Scientist: The surface this nanobody covers is a patch of helices and adjoining loops, part hydrophobic and part acidic, on an HTH arsR-type domain-containing protein from Tepidibacillus.

Target: MNEIEKQAEILKILGDKTRLTIFSLLKVRELCVCELTDLLDVSQPAISQHLRKLKLLNLVKERKVGQWVHYSIRKPNEDELLLKSIIDHLPDMTSMIMILDQGKSCNFSEAKK

Starting binder: QVQLVESGGGLVRPGGSLRLSCAASGSIFSLNVMGWYRQAPGKQRELVARILRRGTTYYADSVKGRFTISRDNAKNAVYLQMNSLKPEDTAVYYCNAVNVLAGGAEYWGQGTQVTVSS

Here is the predicted structure of the unmutated complex.
Amino acid sequence: MNEIEKQAEILKILGDKTRLTIFSLLKVRELCVCELTDLLDVSQPAISQHLRKLKLLNLVKERKVGQWVHYSIRKPNEDELLLKSIIDHLPDMTSMIMILDQGKSCNFSEAKK
Amino acid sequence: QVQLVESGGGLVRPGGSLRLSCAASGSIFSLNVMGWYRQAPGKQRELVARILRRGTTYYADSVKGRFTISRDNAKNAVYLQMNSLKPEDTAVYYCNAVNVLAGGAEYWGQGTQVTVSS
């Protein structure tokens, strides 16, 4: 894939409001599907589909911890200037993640037992 | 745009009850998080209760067992049932809402006074 095609595909996939919001949340820390579903007015199958699209472009990575799959932003390499710029300009979602940590939504720490 | 309007505040004796209501109006598509904060004279504003769209709740320790938050997603409304009120519950109560899909945009009401006094 040439450079124009790579940049066009990143912009196309991140040009979705819901998917960009998910991406912005993942910038704060890794999250599982149930945490995203709890925060967003979007069905769990739809969240999973957004994550799959992000994964297919290698924008996020998966990590299995017991029965949970955690998603996080893949760190851009040094020459991925467009992706780095997008990540640097994402809104700060730290307060939204604090809401998850304060509530009793899906708690993967308990599932580790 | 989005406006939050509180109602239900007032003067009540210790041990009494009040029910606060907050309705969102304007171009509201999704308010993922709704809640109540309060600010007493000379104190910082503090979170009282919060409810997510799917019903997950959080309560400050000082109100657990006495206050109950609920929401009506069809109306974009949030409610706070306050029972066994104490003088230390005296404060201006603010409705708060967050649209996570709008980058975490926050909205605040103007506040409603709750006074618990003999």

How do they meet?

Colleague: The binder's CDR2 loop faces acidic target residues D38 and D41 and reaches target I99 and Q102. CDR1 hydrogen-bonds to the target backbone, while CDR3 rests on target T18, T21, L40 and M96. Numbering is sequential along each chain. However plausible, these structures and binding effects are computed, not measured.

Scientist: Each mutant is compared with its parent, the best binder so far. Should R50S with G103E be considered a gain-of-binding mutant?

Colleague: No, it is predicted to lose a great deal of binding. In the parent, R50 lies against target I99 and hydrogen-bonds to target Q102, while binder G103 grazes target P91 and M93. Serine probably lacks arginine's reach, but the mutant cannot be placed reliably, and either swap could be responsible.

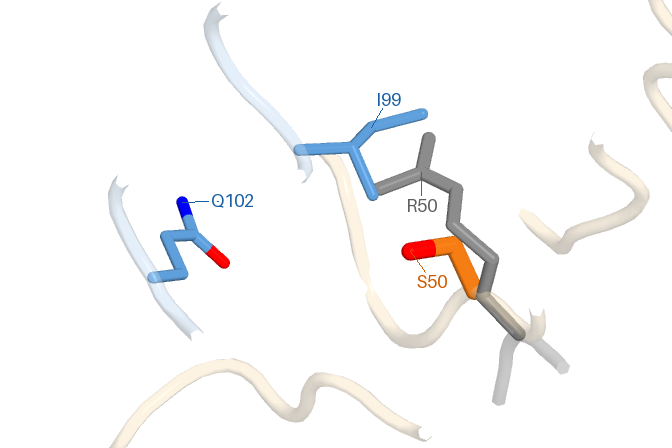
R50S beside target I99 and Q102, with the old side chain gray, the new one orange and target residues blue. Only one of the repeated predictions is pictured each time, with dashes for its possible hydrogen bonds; the text goes by what most predictions agree on, which may be fewer bonds.

Scientist: What would you expect G103F alone to do to binding?

Colleague: Probably weaken it. The slight contact with target P91 and M93 gives way to an uncertain pose. CDR3 may need glycine's small size or flexibility here.

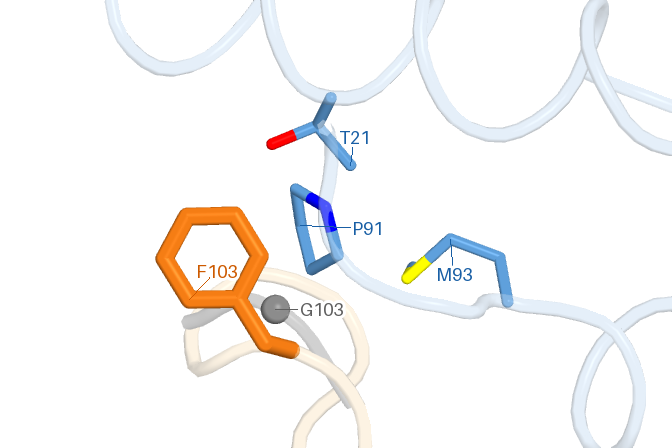
G103F with target T21, P91 and M93.

Scientist: Do Y58T and V98I make this a weaker binder?

Colleague: No, a stronger one by prediction, and it becomes the parent. Binder Y58 leans on target Q102, whereas threonine only brushes that residue and target G103. In CDR3, I98 keeps valine's contact with target M96, though binder L52 leaves target I99. Isoleucine's extra carbon may fit the methionine better, but neither swap is tested alone.

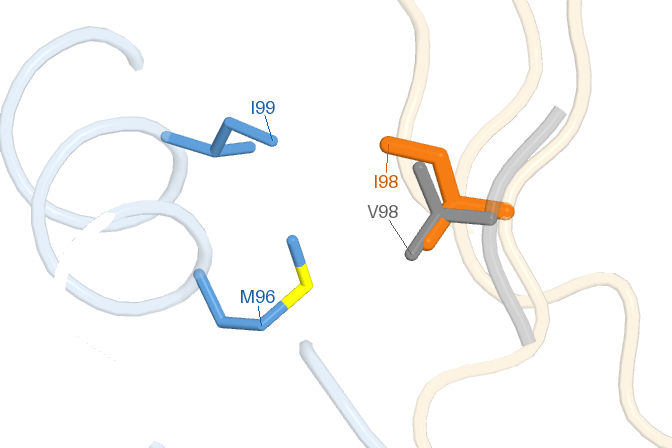
V98I with target M96 and I99.

Scientist: Is the mutant with R50H, R54E and T58L a better binder than the parent?

Colleague: No, it is predicted to be far poorer, with no dependable pose. The parent's R50 and T58 lie near target Q102, and its R54 sits against target T37 and D38. Glutamate there could be repelled by the aspartate, although all three swaps may contribute.

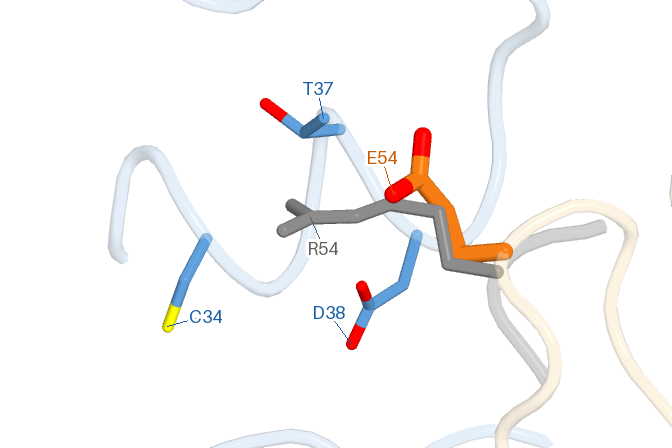
R54E with target C34, T37 and D38.

Scientist: Is S30F predicted to strengthen or weaken binding?

Colleague: It is predicted to strengthen it, so it is carried forward. This CDR1 position touches target D41 before and after, and the ring may cover more surface. The benefit could also be indirect: binder N32 gains a hydrogen bond to the target L40 backbone, R54 a salt bridge to target D41, and T58 firmer contact with target Q102. Binder L101 does lose target T18.

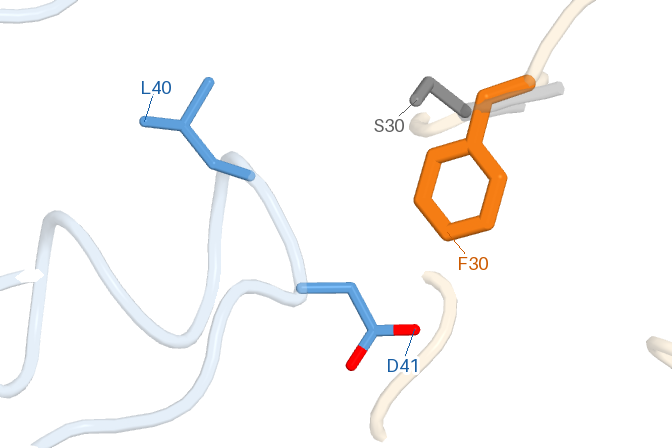
S30F with target L40 and D41.

Scientist: Would L52F, R53K and L101F hurt how the binder sticks?

Colleague: Yes, they're predicted to hurt badly. Binder F52 adds target L39, and F101 adds target K17 and T18. But K53 lacks arginine's salt bridge to target D41, and binder F30, V33 and T56 each lose a contact. The added packing apparently fails to compensate.

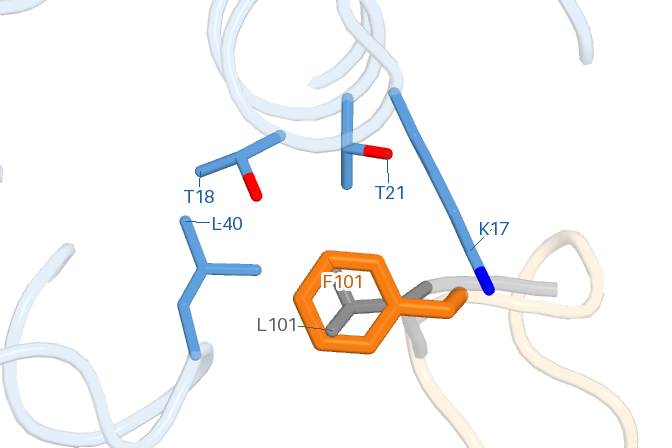
L101F with target K17, T18, T21 and L40.

Scientist: Should I28G, F30R and L101F together count as a gain-of-binding mutant?

Colleague: Yes, it gains predicted binding and becomes the parent. Where F30 rests on target D41, R30 hydrogen-bonds to the backbone of target L40 and D41, a natural role for a long donor. F101 keeps leucine's contacts with target T21 and L40 and adds target T18. Binder position 28 has no stable contact either way. The credit cannot be divided among the three.

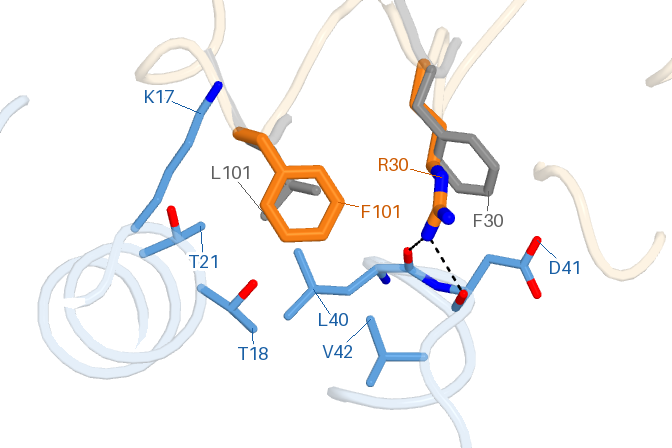
L101F and F30R with target T18, T21, L40 and D41.

Scientist: What do you expect from T58E, if anything?

Colleague: Probably weaker binding. Glutamate lies against target I99 and Q102 but gives up the hydrogen bond that this parent's threonine makes to the target Q102 backbone. That makes chemical sense, since a charged carboxylate cannot replace a hydroxyl as a donor.

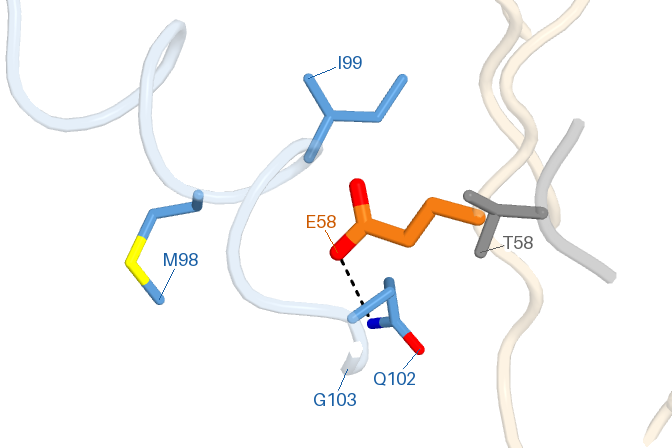
T58E with target M98, I99, Q102 and G103.

Scientist: Do N32G, R54H and F101L make it a weaker binder?

Colleague: Yes, much weaker in the prediction. Glycine removes the N32 side chain and its hydrogen bonds to the backbone of target L39 and L40. H54 still bonds to target T37 and adds a bond to target D38, but loses the salt bridge to target D41. Binder L101 touches the same residues as phenylalanine, so the polar losses seem the likelier cause.

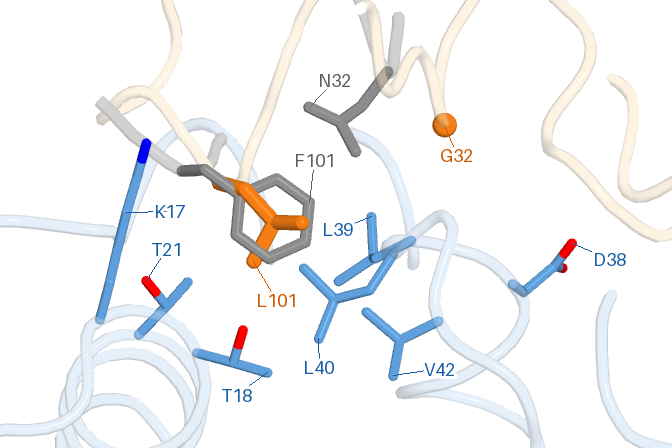
F101L and N32G with target T18, T21, L39 and L40.

Scientist: Is the version with N32W, L52R and T56Y better than the parent?

Colleague: No, it is modelled as a far poorer binder, and its pose moves. W32 loses asparagine's backbone bonds and finds no lasting partner. R52 goes from touching target D38 to bonding with its backbone, while Y56 trades a hydrogen bond to target D38 for one to target Q102. Binder V33 and R50 both leave target I99. Three larger side chains may not fit the original arrangement.

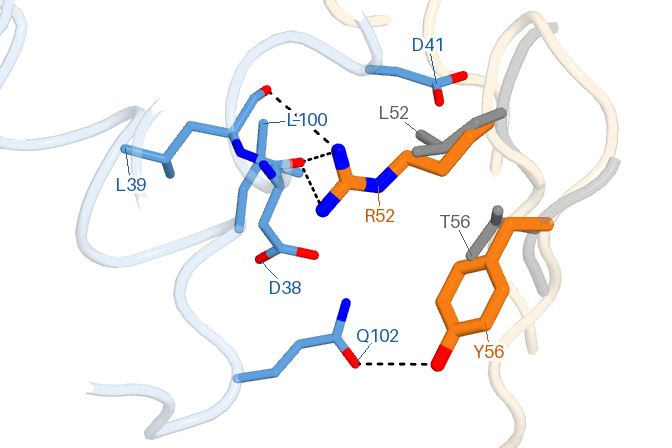
L52R and T56Y with target D38, L100 and Q102, the old binder laid onto the new pose.

Scientist: Are R30Y, R50N and V100F predicted to strengthen or weaken binding?

Colleague: They are predicted to weaken it greatly. Y30 bonds to target D41, but binder positions 30 and 32 both release the target L40 backbone. N50 keeps target I99 without the bond to target Q102. F100 meets target L39, L40 and M96 just as valine does, so hydrogen bonds disappear while the ring finds no new partner.

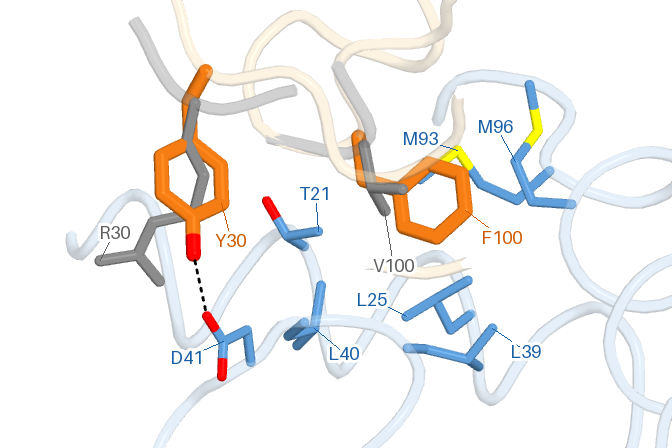
V100F and R30Y with target L39, L40, D41 and M96.

Scientist: Would R54W on its own hurt binding?

Colleague: Yes, it's predicted to hurt a lot. Tryptophan keeps the bond to the target T37 backbone and touches target D38, but cannot form a salt bridge with target D41. Binder N32 also loses its bond to target L40. Binder R30 picks up a bridge to that aspartate without rescuing the mutant, suggesting that the placement of the charge matters.

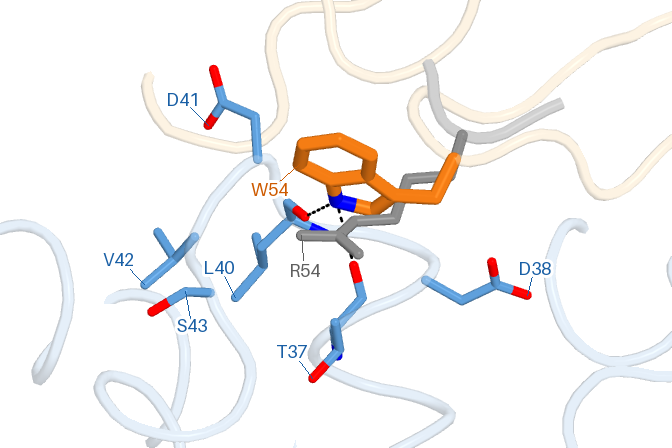
R54W with target T37, D38, L40 and D41.

Scientist: Should R54K with V100I be considered a gain of binding?

Colleague: No, the computed loss is large. I100 keeps valine's hydrophobic partners. K54 still touches target D41, but without the salt bridge or the bond to target T37, and binder L52 leaves target D38. Arginine's reach and forked tip may matter beyond its charge, though crowding by isoleucine is also possible.

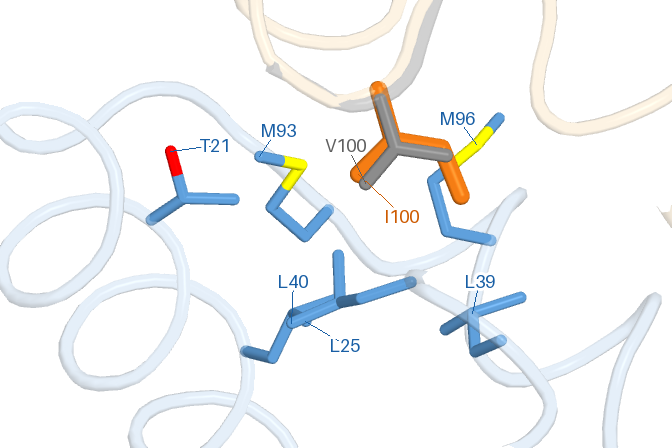
V100I with target L39, L40 and M96.

Scientist: What would R30M, R50K and G103S do to binding strength?

Colleague: Probably lower it. Methionine cannot donate R30's hydrogen bonds and only skims target L40, to which binder N32 also loses its bond. K50 bonds to the target I99 backbone instead of target Q102, and S103 settles against target P91. The CDR1 losses may outweigh those additions.

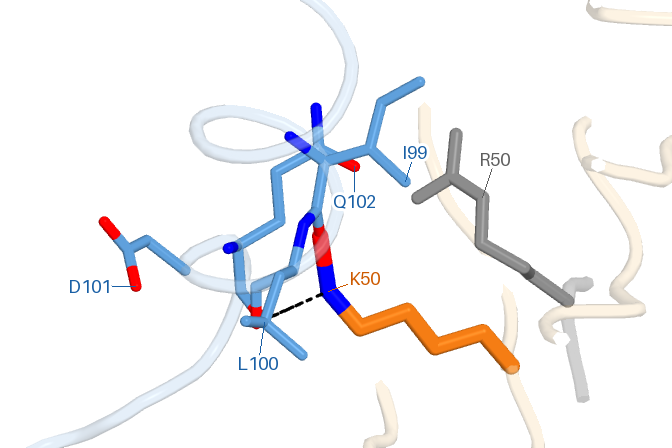
R50K with target I99, L100, D101 and Q102.

Scientist: Does V33L make this a weaker binder?

Colleague: Yes, it is expected to be far weaker. Leucine keeps this CDR1 position's contact with target I99 and adds target M96. However, binder R50 trades its bond with target Q102 for the target S95 backbone, and binder V100 loses target L39. One extra carbon seems enough to displace neighbors.

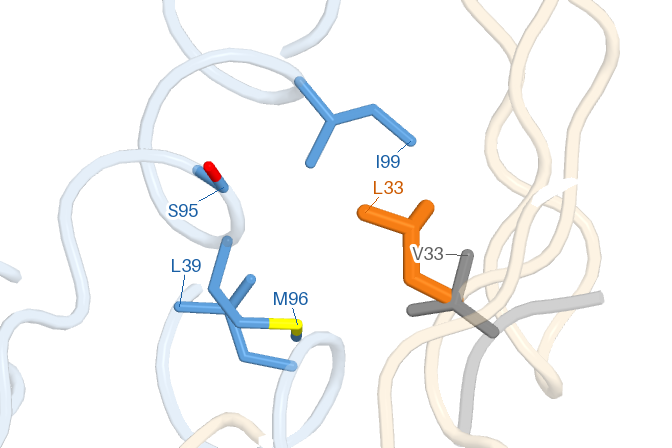
V33L with target L39, S95, M96 and I99.

Scientist: Does the mutant with L52W and R53L bind better than the parent?

Colleague: No, its predicted binding is much poorer. Binder position 52 moves from target D38 to target L39 and I99, and L53 touches target D41 without arginine's salt bridge. Binder N32 and T56 each lose a hydrogen bond, and V33 loses target I99. Both added bulk and missing charge could be at work.

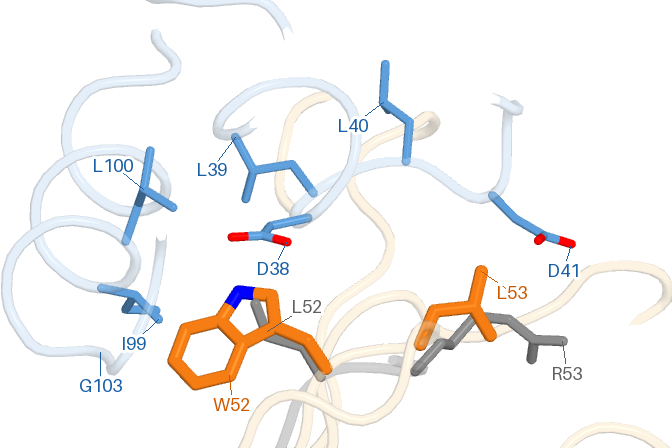
L52W and R53L with target D38, L39, D41 and I99.

Scientist: Is R50H with R54T predicted to strengthen or weaken binding?

Colleague: It is predicted to weaken it. H50 stays on target I99 but drops the bond to target Q102. T54 gives up the target T37 bond and the target D41 salt bridge, gaining a hydrogen bond to target D38. The contacts don't clearly explain why this costs less than other mutants that replace R54.

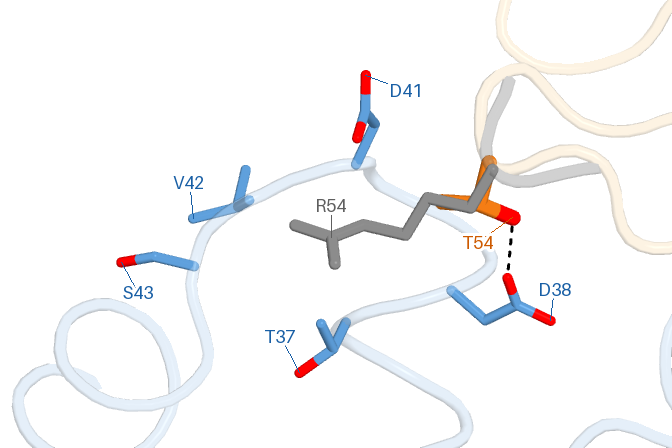
R54T with target T37, D38 and D41.

Scientist: Would N32V, T56H and V100S hurt how it sticks?

Colleague: Yes, severely, according to the prediction, and no trustworthy pose emerges. Valine lacks the amide with which N32 holds the target backbone, and serine is a poor match for V100's greasy partners, target L39, L40 and M96. Histidine might also disturb T56's bond to target D38. All of that is inferred from the parent.

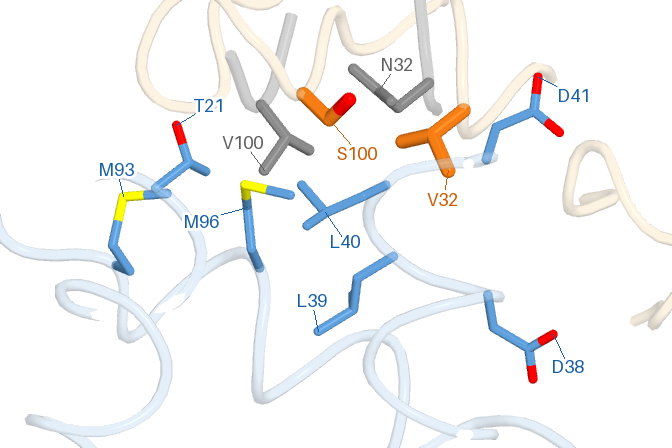
V100S and N32V with target D38, L39, L40 and M96.

Scientist: Should G103S with G104F be considered a gain-of-binding mutant?

Colleague: No, predicted binding falls sharply. Both CDR3 glycines only graze the target. F104 now presses on target T21, M93 and M96, but S103 has no persistent contact and binder V100 loses target L39. The loop may pay for its new contacts with a less favorable shape.

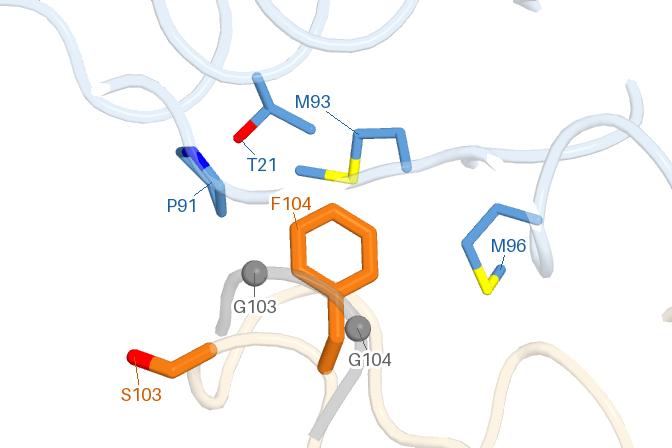
G104F and G103S with target T21, P91, M93 and M96.

Scientist: Which design is best overall?

Colleague: The one carrying I28G, S30R (by way of phenylalanine), Y58T, V98I and L101F. It is predicted to bind far better than the start, with a confidently modelled interface.

Final binder: QVQLVESGGGLVRPGGSLRLSCAASGSGFRLNVMGWYRQAPGKQRELVARILRRGTTTYADSVKGRFTISRDNAKNAVYLQMNSLKPEDTAVYYCNAINVFAGGAEYWGQGTQVTVSS

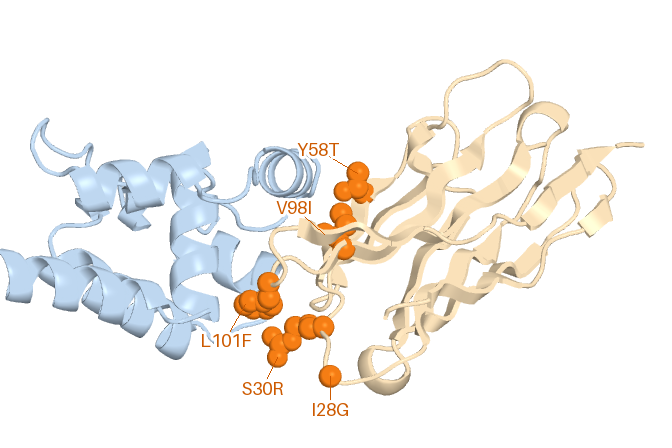
The final complex, with the target pale blue, the binder pale orange and side chains that differ from the start as orange spheres.

Scientist: So what does this target want from a binder?

Colleague: The predictions favor hydrogen-bond donors and positive charge along target T37 to D41. Binder R53 and R54 form salt bridges with target D41, R30 and N32 hold the target backbone, and T56 bonds to target D38. Binder R50 and T58 secure target Q102. Among these, single swaps support R54 and T58, while the rest depend on contacts and combined swaps.

On the hydrophobic side, they favor compact aliphatic residues: V33 on target I99, I98 on target M96, and V100 on target L39, L40 and M96. A ring is accommodated at binder 101, beside target T18 and T21.

They argue against replacing the CDR2 arginines, enlarging binder 33 or 52, putting glutamate at binder 58, or filling in the glycines at binder 103 and 104. Extra contacts tend not to help when they cost the existing hydrogen bonds and salt bridges.